Student: The target is dynein light chain: MSKPVEHKVVIKSVDMADEMQTDCIDVITSAVEKFSVEKDMAASIKREFDKKYQPTWHCIVGKRFGSYVTHETRHFIYMYIDEYAVLLFKSG

The starting binder is: GVRVYAKDGTEFEAVARSRTRLVLASRRYGFVTLEFDDLDAPETEAMPVFRLPDGKRYLMSATARRNADGVLDVYLKIKRLRQ

Folding the sequences together gives this model.
Amino acid sequence: MSKPVEHKVVIKSVDMADEMQTDCIDVITSAVEKFSVEKDMAASIKREFDKKYQPTWHCIVGKRFGSYVTHETRHFIYMYIDEYAVLLFKSG
Amino acid sequence: GVRVYAKDGTEFEAVARSRTRLVLASRRYGFVTLEFDDLDAPETEAMPVFRLPDGKRYLMSATARRNADGVLDVYLKIKRLRQ
Repeated sequence: MSKPVEHKVVIKSVDMADEMQTDCIDVITSAVEKFSVEKDMAASIKREFDKKYQPTWHCIVGKRFGSYVTHETRHFIYMYIDEYAVLLFKSG
Repeated sequence: GVRVYAKDGTEFEAVARSRTRLVLASRRYGFVTLEFDDLDAPETEAMPVFRLPDGKRYLMSATARRNADGVLDVYLKIKRLRQ
């Protein structure tokens, strides 16, 4: 019997080291499971990354949004998890 | 046919296939269902997060490519998630 899929992830755009990408998916997955409000998911993700990878990270979580940002090289990910789009990047 | 190449060396066998779905079997991970947009496309990807009975969670990054002889080549990278 096949194991059920808990989440579906799609990387839409990324400029980030492989290990950091895995950390992103791990942290983001946990946030969408823990919180029901997108703002709380974004705050949790940003805070974890500021702590682990130094300030300053910015995170947006939503189902439909446009964005245009400047980011530090190797510190950007835009991905979907289930119904959510998540933008996470370092700037400043 | 289907050929599976896992980066961690785990041996997988494809046990069911449709246009959008591939079921793989292995001793280490059991049965895993991969859902793709379209396995008839030249290249397609799936990236499920799943949990094993031991409670551990895994991310499987899968790329499926059709080669010139009509065989489906599937490349897997599997990472254990800490949370």

How does it sit?

Tutor: The binder's fifth strand lies along a target strand, with backbone hydrogen bonds from M47 to target V9 and from V49 to target E6 and H7. Binder L59, K79 and the tail rest against the target helix carrying T22, I25 and D26. Every structure and effect we discuss is computed, not measured. Each step alters the parent, meaning the best binder so far.

Student: The first step swaps T to H at position 33, R to K at position 51 and Q to Y at position 83. T33 hydrogen-bonds to target S2, R51 forms a salt bridge with target E6, and Q83 has a backbone bond with target D26. How well does the variant bind?

Tutor: Probably less well, so the parent stays. No reliable pose emerges, which leaves the cause open.

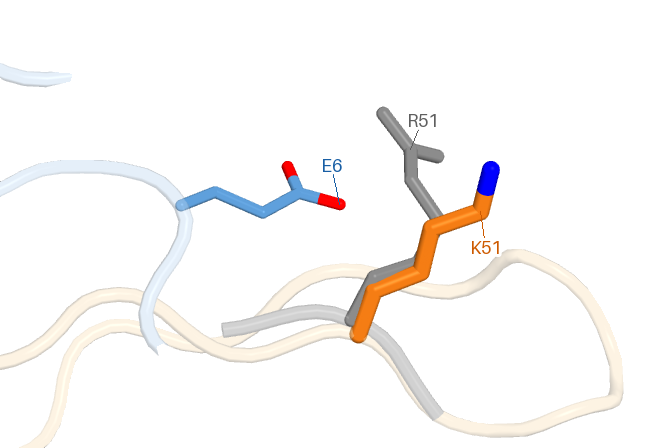
R to K at position 51 near target E6, with the variant laid onto the earlier pose, the old side chain gray, the new one orange and target residues blue. These views use one predicted model apiece and draw its polar contacts as dashes; the discussion ignores those that don't recur across predictions.

Student: What is the expected effect of A to G at position 14 and N to R at position 67? Neither keeps steady contact with the target.

Tutor: They are expected to enhance binding, and this becomes the parent. The new residues make no lasting contact either, so the interface doesn't explain the gain.

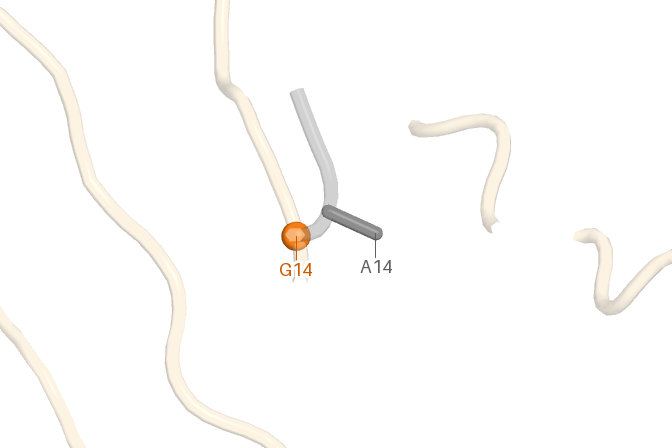
A to G at position 14, with no target residue near enough to draw.

Student: In this parent, L52 has no steady partner and Q83 rests on target S30. With L to F at position 52 and Q to H at position 83, does the hold change?

Tutor: Yes, it is predicted to weaken greatly, and we keep the parent. The variant's placement is too uncertain to blame either ring.

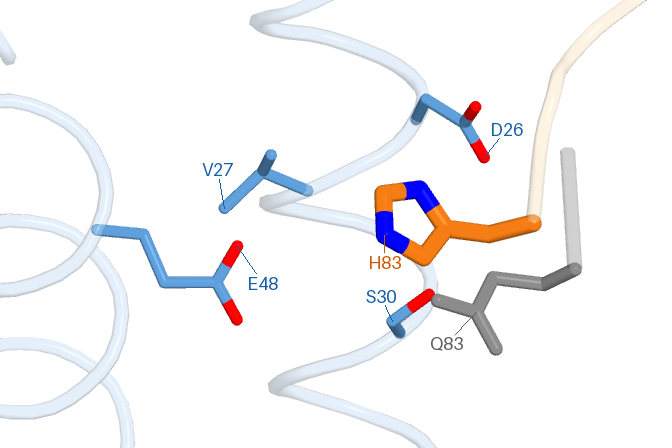
Q to H at position 83, with target D26, V27, S30 and E48.

Student: Should I prioritize R to Q at position 51 with L to Y at position 59? R51 pairs with target E6, and L59 leans on target I25.

Tutor: No, predicted binding falls sharply. There is no trustworthy pose, so losing the charge or crowding I25 are only guesses.

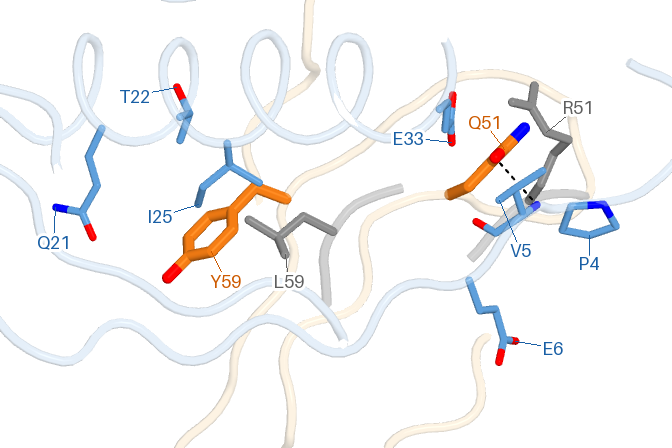
R to Q at position 51 and L to Y at position 59, with target residues including E6 and I25.

Student: Next come P to L at position 48, R to A at position 51 and R to K at position 82. P48 touches target V5, R51 pairs with target E6, and R82 has a backbone bond with target D26. How well does this bind?

Tutor: Probably far better, making it the parent. The pose shifts: L48 lies against target E6 and H7, A51 pairs backbones with target V5, and K82 keeps the D26 bond. Binder V49 gives up its bond to E6 but reaches target T29, R57 trades E6 for D26, and K79 hydrogen-bonds to T22. Proline lacks a backbone NH and suits strands poorly, so removing it may help the strand settle, though no swap is isolated.

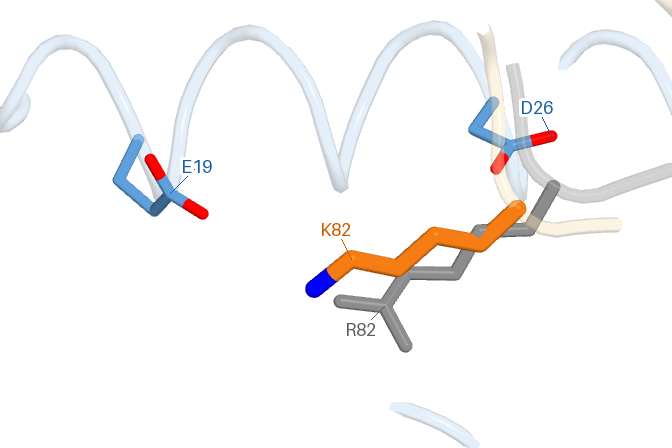
R to K at position 82, with target E19 and D26.

Student: What should I expect from T to H at position 33, L to N at position 48 and L to N at position 81? T33 grazes target E6, L48 covers E6 and H7, and L81 sits on target D26.

Tutor: A large drop in predicted binding, so we leave it behind. H33 and N48 both hydrogen-bond to E6, and N81 still touches D26, but binder residues 82 and 83 lose their backbone bonds to D26. The new polar contacts may not repay the loss of leucine packing and the looser tail.

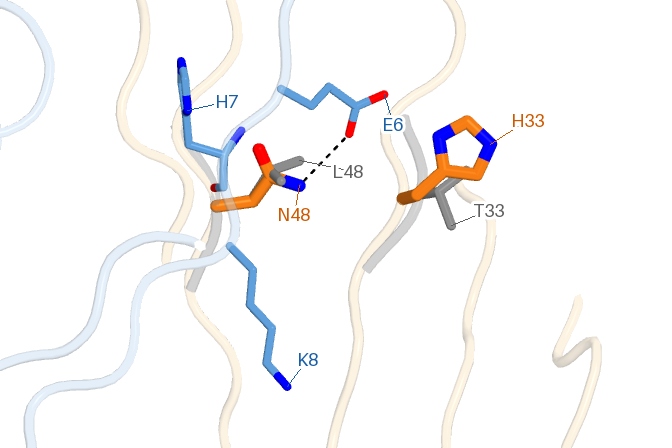
L to N at position 48 and T to H at position 33, with target E6, H7 and K8.

Student: P42 has no regular contact, while K82's backbone bonds to target D26. Do P to D at position 42 and K to P at position 82 alter the hold?

Tutor: Yes, the modelled hold weakens, and the parent stands. D42 finds no partner, P82 merely rests on D26, and binder Q83 loses its bonds to target D26 and E48. Proline cannot donate a backbone hydrogen bond, which plausibly unfastens the tail.

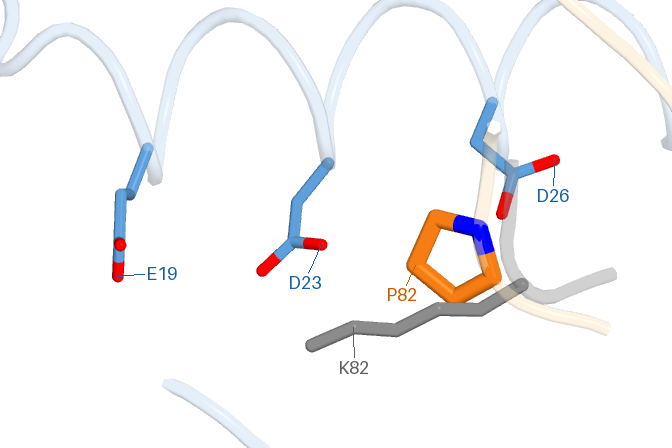
K to P at position 82, with target E19, D23 and D26.

Student: Is it worth prioritizing E to V at position 35, V to T at position 49 and L to R at position 81? The old residues touch target K8, H7 and T29, and D26, respectively.

Tutor: No, binding is predicted to fall. V35 stays on K8, T49 adds a hydrogen bond to T29, and R81 forms a salt bridge with D26. However, binder R57 loses its own bridge to D26, so the new arginine may only displace an existing partner.

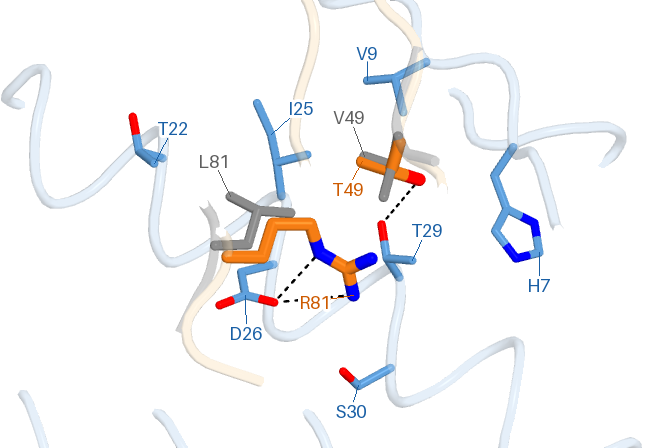
V to T at position 49 and L to R at position 81, with target residues including D26 and T29.

Student: How well does it bind after M to L at position 47, L to V at position 48 and A to E at position 51? M47 contacts target V9 and I11, L48 contacts E6 and H7, and A51 pairs with V5.

Tutor: Probably about as well as before, so the parent is unchanged. L47 loses I11, V48 loses H7, and E51 sits near the like charge of target E33. The backbone bonds at 47 and 51 survive, which may be why the swaps are tolerated.

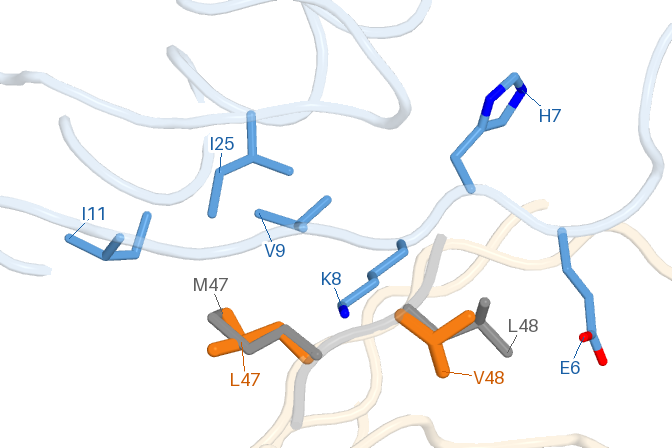
M to L at position 47 and L to V at position 48, with target residues including E6, V9 and I11.

Student: What is the expected effect of F to H at position 31, E to W at position 35 and V to L at position 49? F31 brushes target E6, E35 lies on K8, and V49 meets H7 and T29.

Tutor: They are expected to diminish binding, and none is kept. H31 and W35 have the same partners, and L49 adds packing on H7, but the tail's backbone bonds to target D26 disappear. Perhaps the longer leucine props the binder away from the helix.

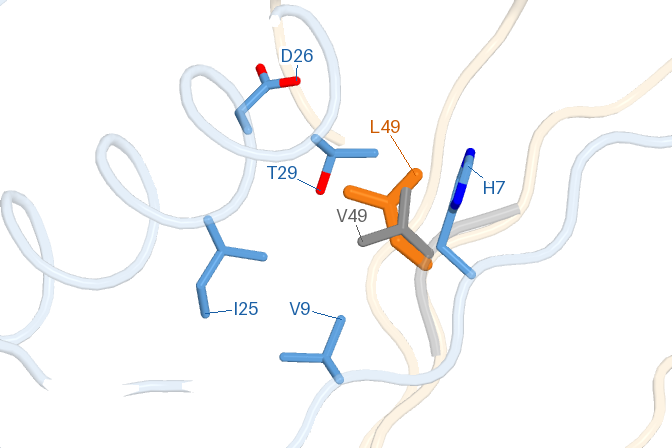
V to L at position 49, with target residues including H7 and T29.

Student: Does the hold differ with V to N at position 49 and A to F at position 51? Their backbones pair with target H7 and V5, and V49 also touches T29.

Tutor: Yes, the predicted hold is much weaker, so the parent remains. No dependable pose appears. Asparagine is more polar and less suited to strands than valine, but the bulky phenylalanine could equally be responsible.

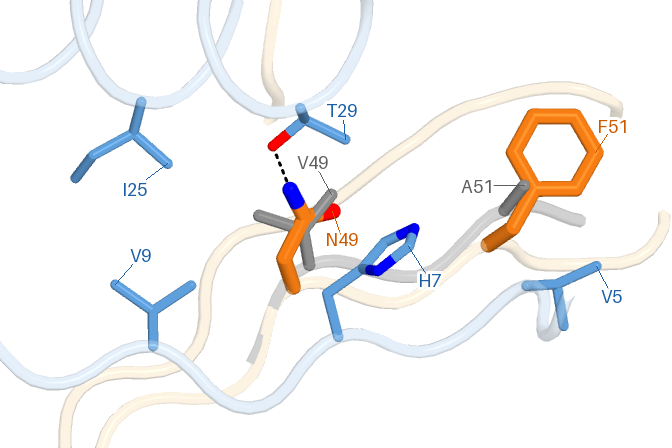
V to N at position 49 and A to F at position 51, with target residues including V5, H7 and T29.

Student: Should I prioritize L to V at position 48, A to R at position 51 and Q to N at position 83? L48 touches target E6 and H7, A51 pairs with V5, and Q83 bonds to D26 and E48.

Tutor: Yes, predicted binding rises, and this is the new parent. V48 sits on E6, and N83 adds a hydrogen bond to D26. R51 keeps the V5 pairing and takes over a salt bridge to target E33 from binder R57. Arginine began here facing E6, but the shifted pose offers it another partner. That bridge and the tail bond may both contribute.

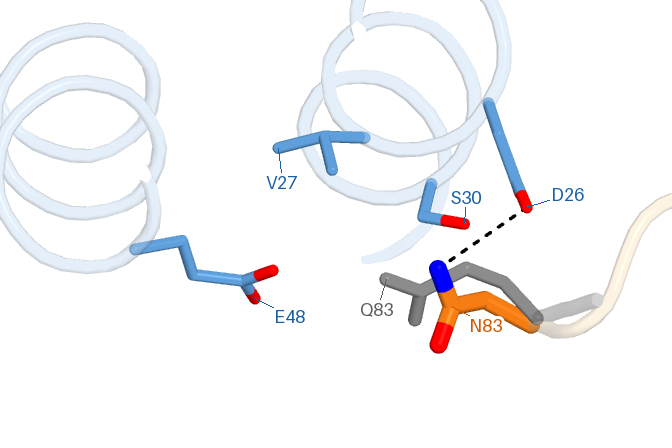
Q to N at position 83, with target D26, V27, S30 and E48.

Student: E35 rests on target K8, V48 on E6, and F50 skims V5 and E6. How is binding after E to K at position 35, V to I at position 48 and F to H at position 50?

Tutor: Probably weaker, so we stay with the parent. I48 reaches target H7 and H50 hydrogen-bonds to E6, while binder R57 loses a bond to target T29. K35 puts a positive charge beside K8, which might offset the gains.

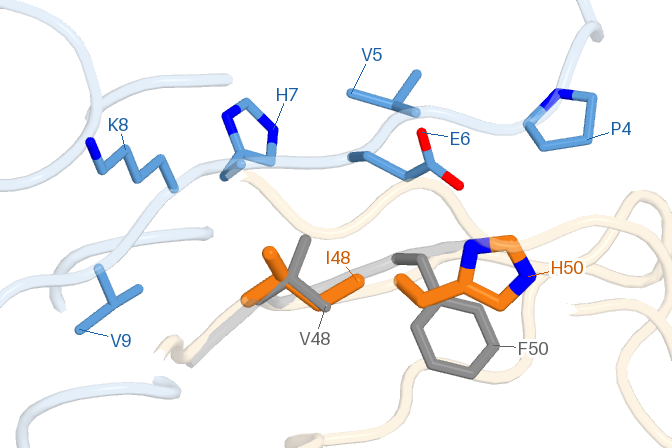
V to I at position 48 and F to H at position 50, with target residues including E6 and H7.

Student: At two of those same sites, what should I expect from E to Q at position 35 and F to V at position 50?

Tutor: Essentially no effect on predicted binding, and the parent stays. Q35 still lies on target K8, and V50 packs against E6. Neither the negative charge nor the ring seems essential.

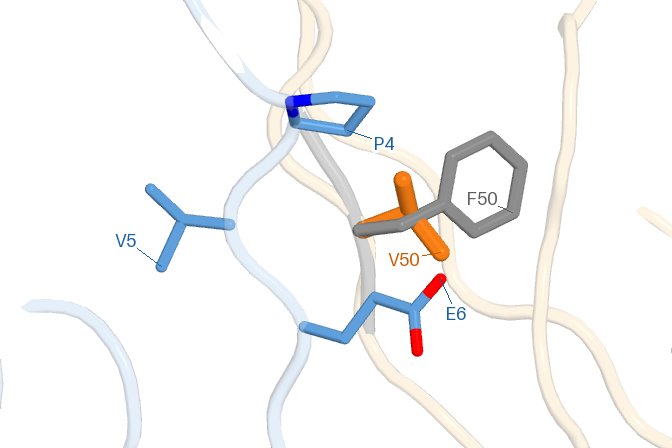
F to V at position 50, with target P4, V5 and E6.

Student: Does the hold change with F to L at position 31, K to M at position 79 and L to W at position 81? F31 grazes target E6, K79 hydrogen-bonds to T22, and L81 touches D26.

Tutor: Yes, it is predicted to loosen, so these are dropped. L31 still grazes E6, and M79 touches T22 without bonding. W81 bonds to T22's backbone and covers I25 and D26, but binder V49 and R57 lose target T29, and K82 loses D26. The large ring may unseat its neighbours.

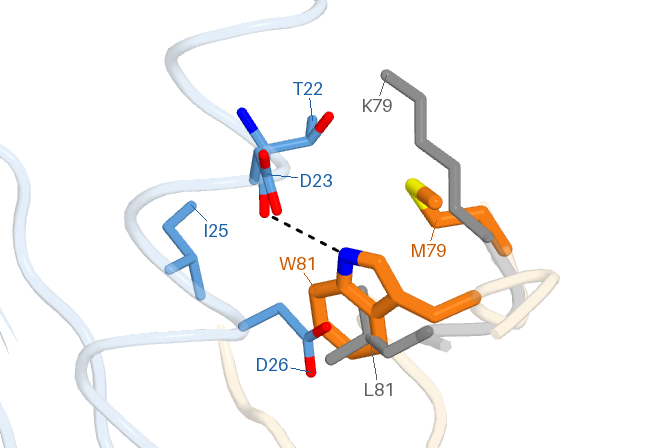
L to W at position 81 and K to M at position 79, with target T22, D23, I25 and D26.

Student: Would you prioritize E to Y at position 35 with M to E at position 47? E35 touches target K8, and M47 pairs with and packs against V9.

Tutor: No, predicted binding drops steeply. Both positions keep their partners, so the contacts alone don't explain it. A likely cost is placing charged glutamate against nonpolar V9, where leucine was tolerated.

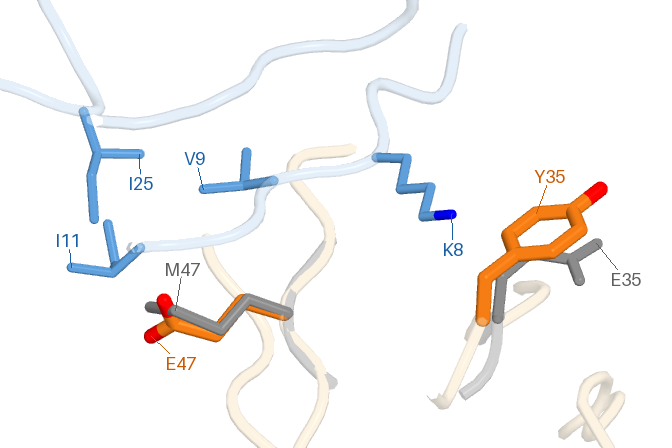
M to E at position 47 and E to Y at position 35, with target K8, V9, I11 and I25.

Student: V48 lies on target E6, and L59 on I25. How well does it bind after V to E at position 48 and L to W at position 59?

Tutor: Probably much less well, leaving the parent in place. E48 of the binder brings a like charge beside target E6. W59 spreads over target I11, Q21, T22 and I25, while binder R57 loses its hydrogen bond to T29. Repulsion, crowding or both could outweigh the wider contact.

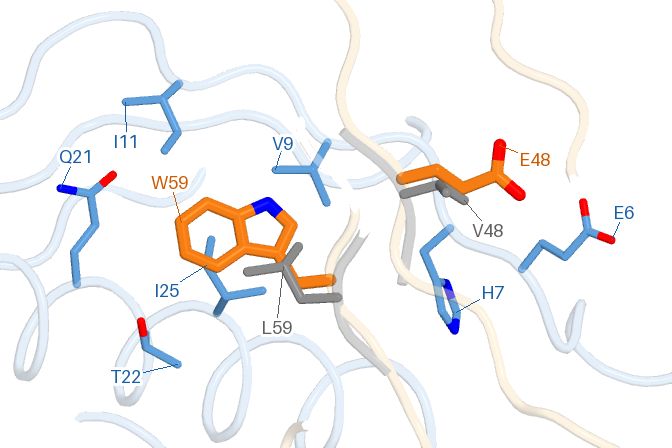
L to W at position 59 and V to E at position 48, with target residues including E6 and I25.

Student: What is the expected effect of M to Y at position 47, R to L at position 51 and L to K at position 81? M47 meets target V9, R51 holds V5 and E33, and L81 touches D26.

Tutor: They are expected to diminish binding greatly. The pose is unresolved, so I can't separate added bulk, the removed salt bridge and the added charge.

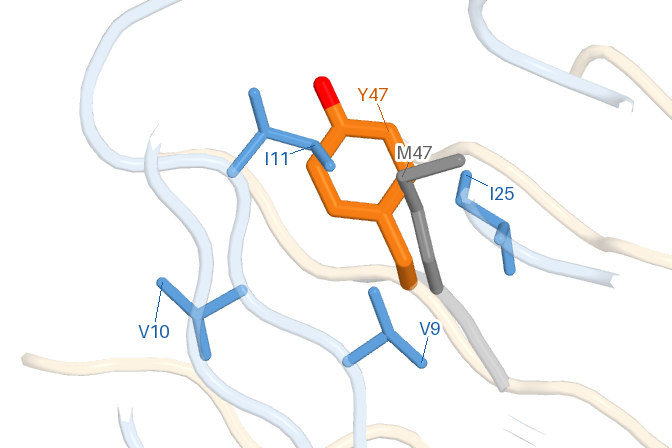
M to Y at position 47, with target V9, V10, I11 and I25.

Student: Which design is best overall?

Tutor: The current parent, which has a confidently modelled interface and is predicted to bind far better than the start: GVRVYAKDGTEFEGVARSRTRLVLASRRYGFVTLEFDDLDAPETEAMVVFRLPDGKRYLMSATARRRADGVLDVYLKIKRLKN

It carries G14, V48, R67, K82 and N83, with R51 restored.

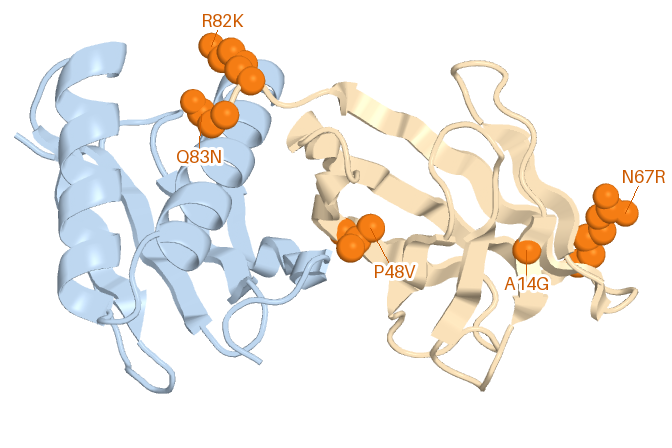
The final complex, with the target pale blue, the binder pale orange and side chains that differ from the start as orange spheres.

Student: So what does this target want from a binder?

Tutor: The predictions favor a strand whose positions 47, 49 and 51 pair backbones with target V9, H7 and V5. They favor methionine or leucine at 47, a nonpolar residue such as valine at 48, valine at 49 against T29, and arginine at 51 where it can reach E33.

Along the target helix, they favor binder R57 contacting D26, T29 and S30, leucines at 59 and 81, K79 bonding to T22, and a tail whose backbone at 82 and 83 holds D26, with asparagine at 83.

They lean against proline at 48 or 82, glutamate at 47 or 48, and large rings at 47, 59 or 81. Since the swaps came in groups, these preferences are inferences, but added contacts repeatedly fail to help when existing ones give way.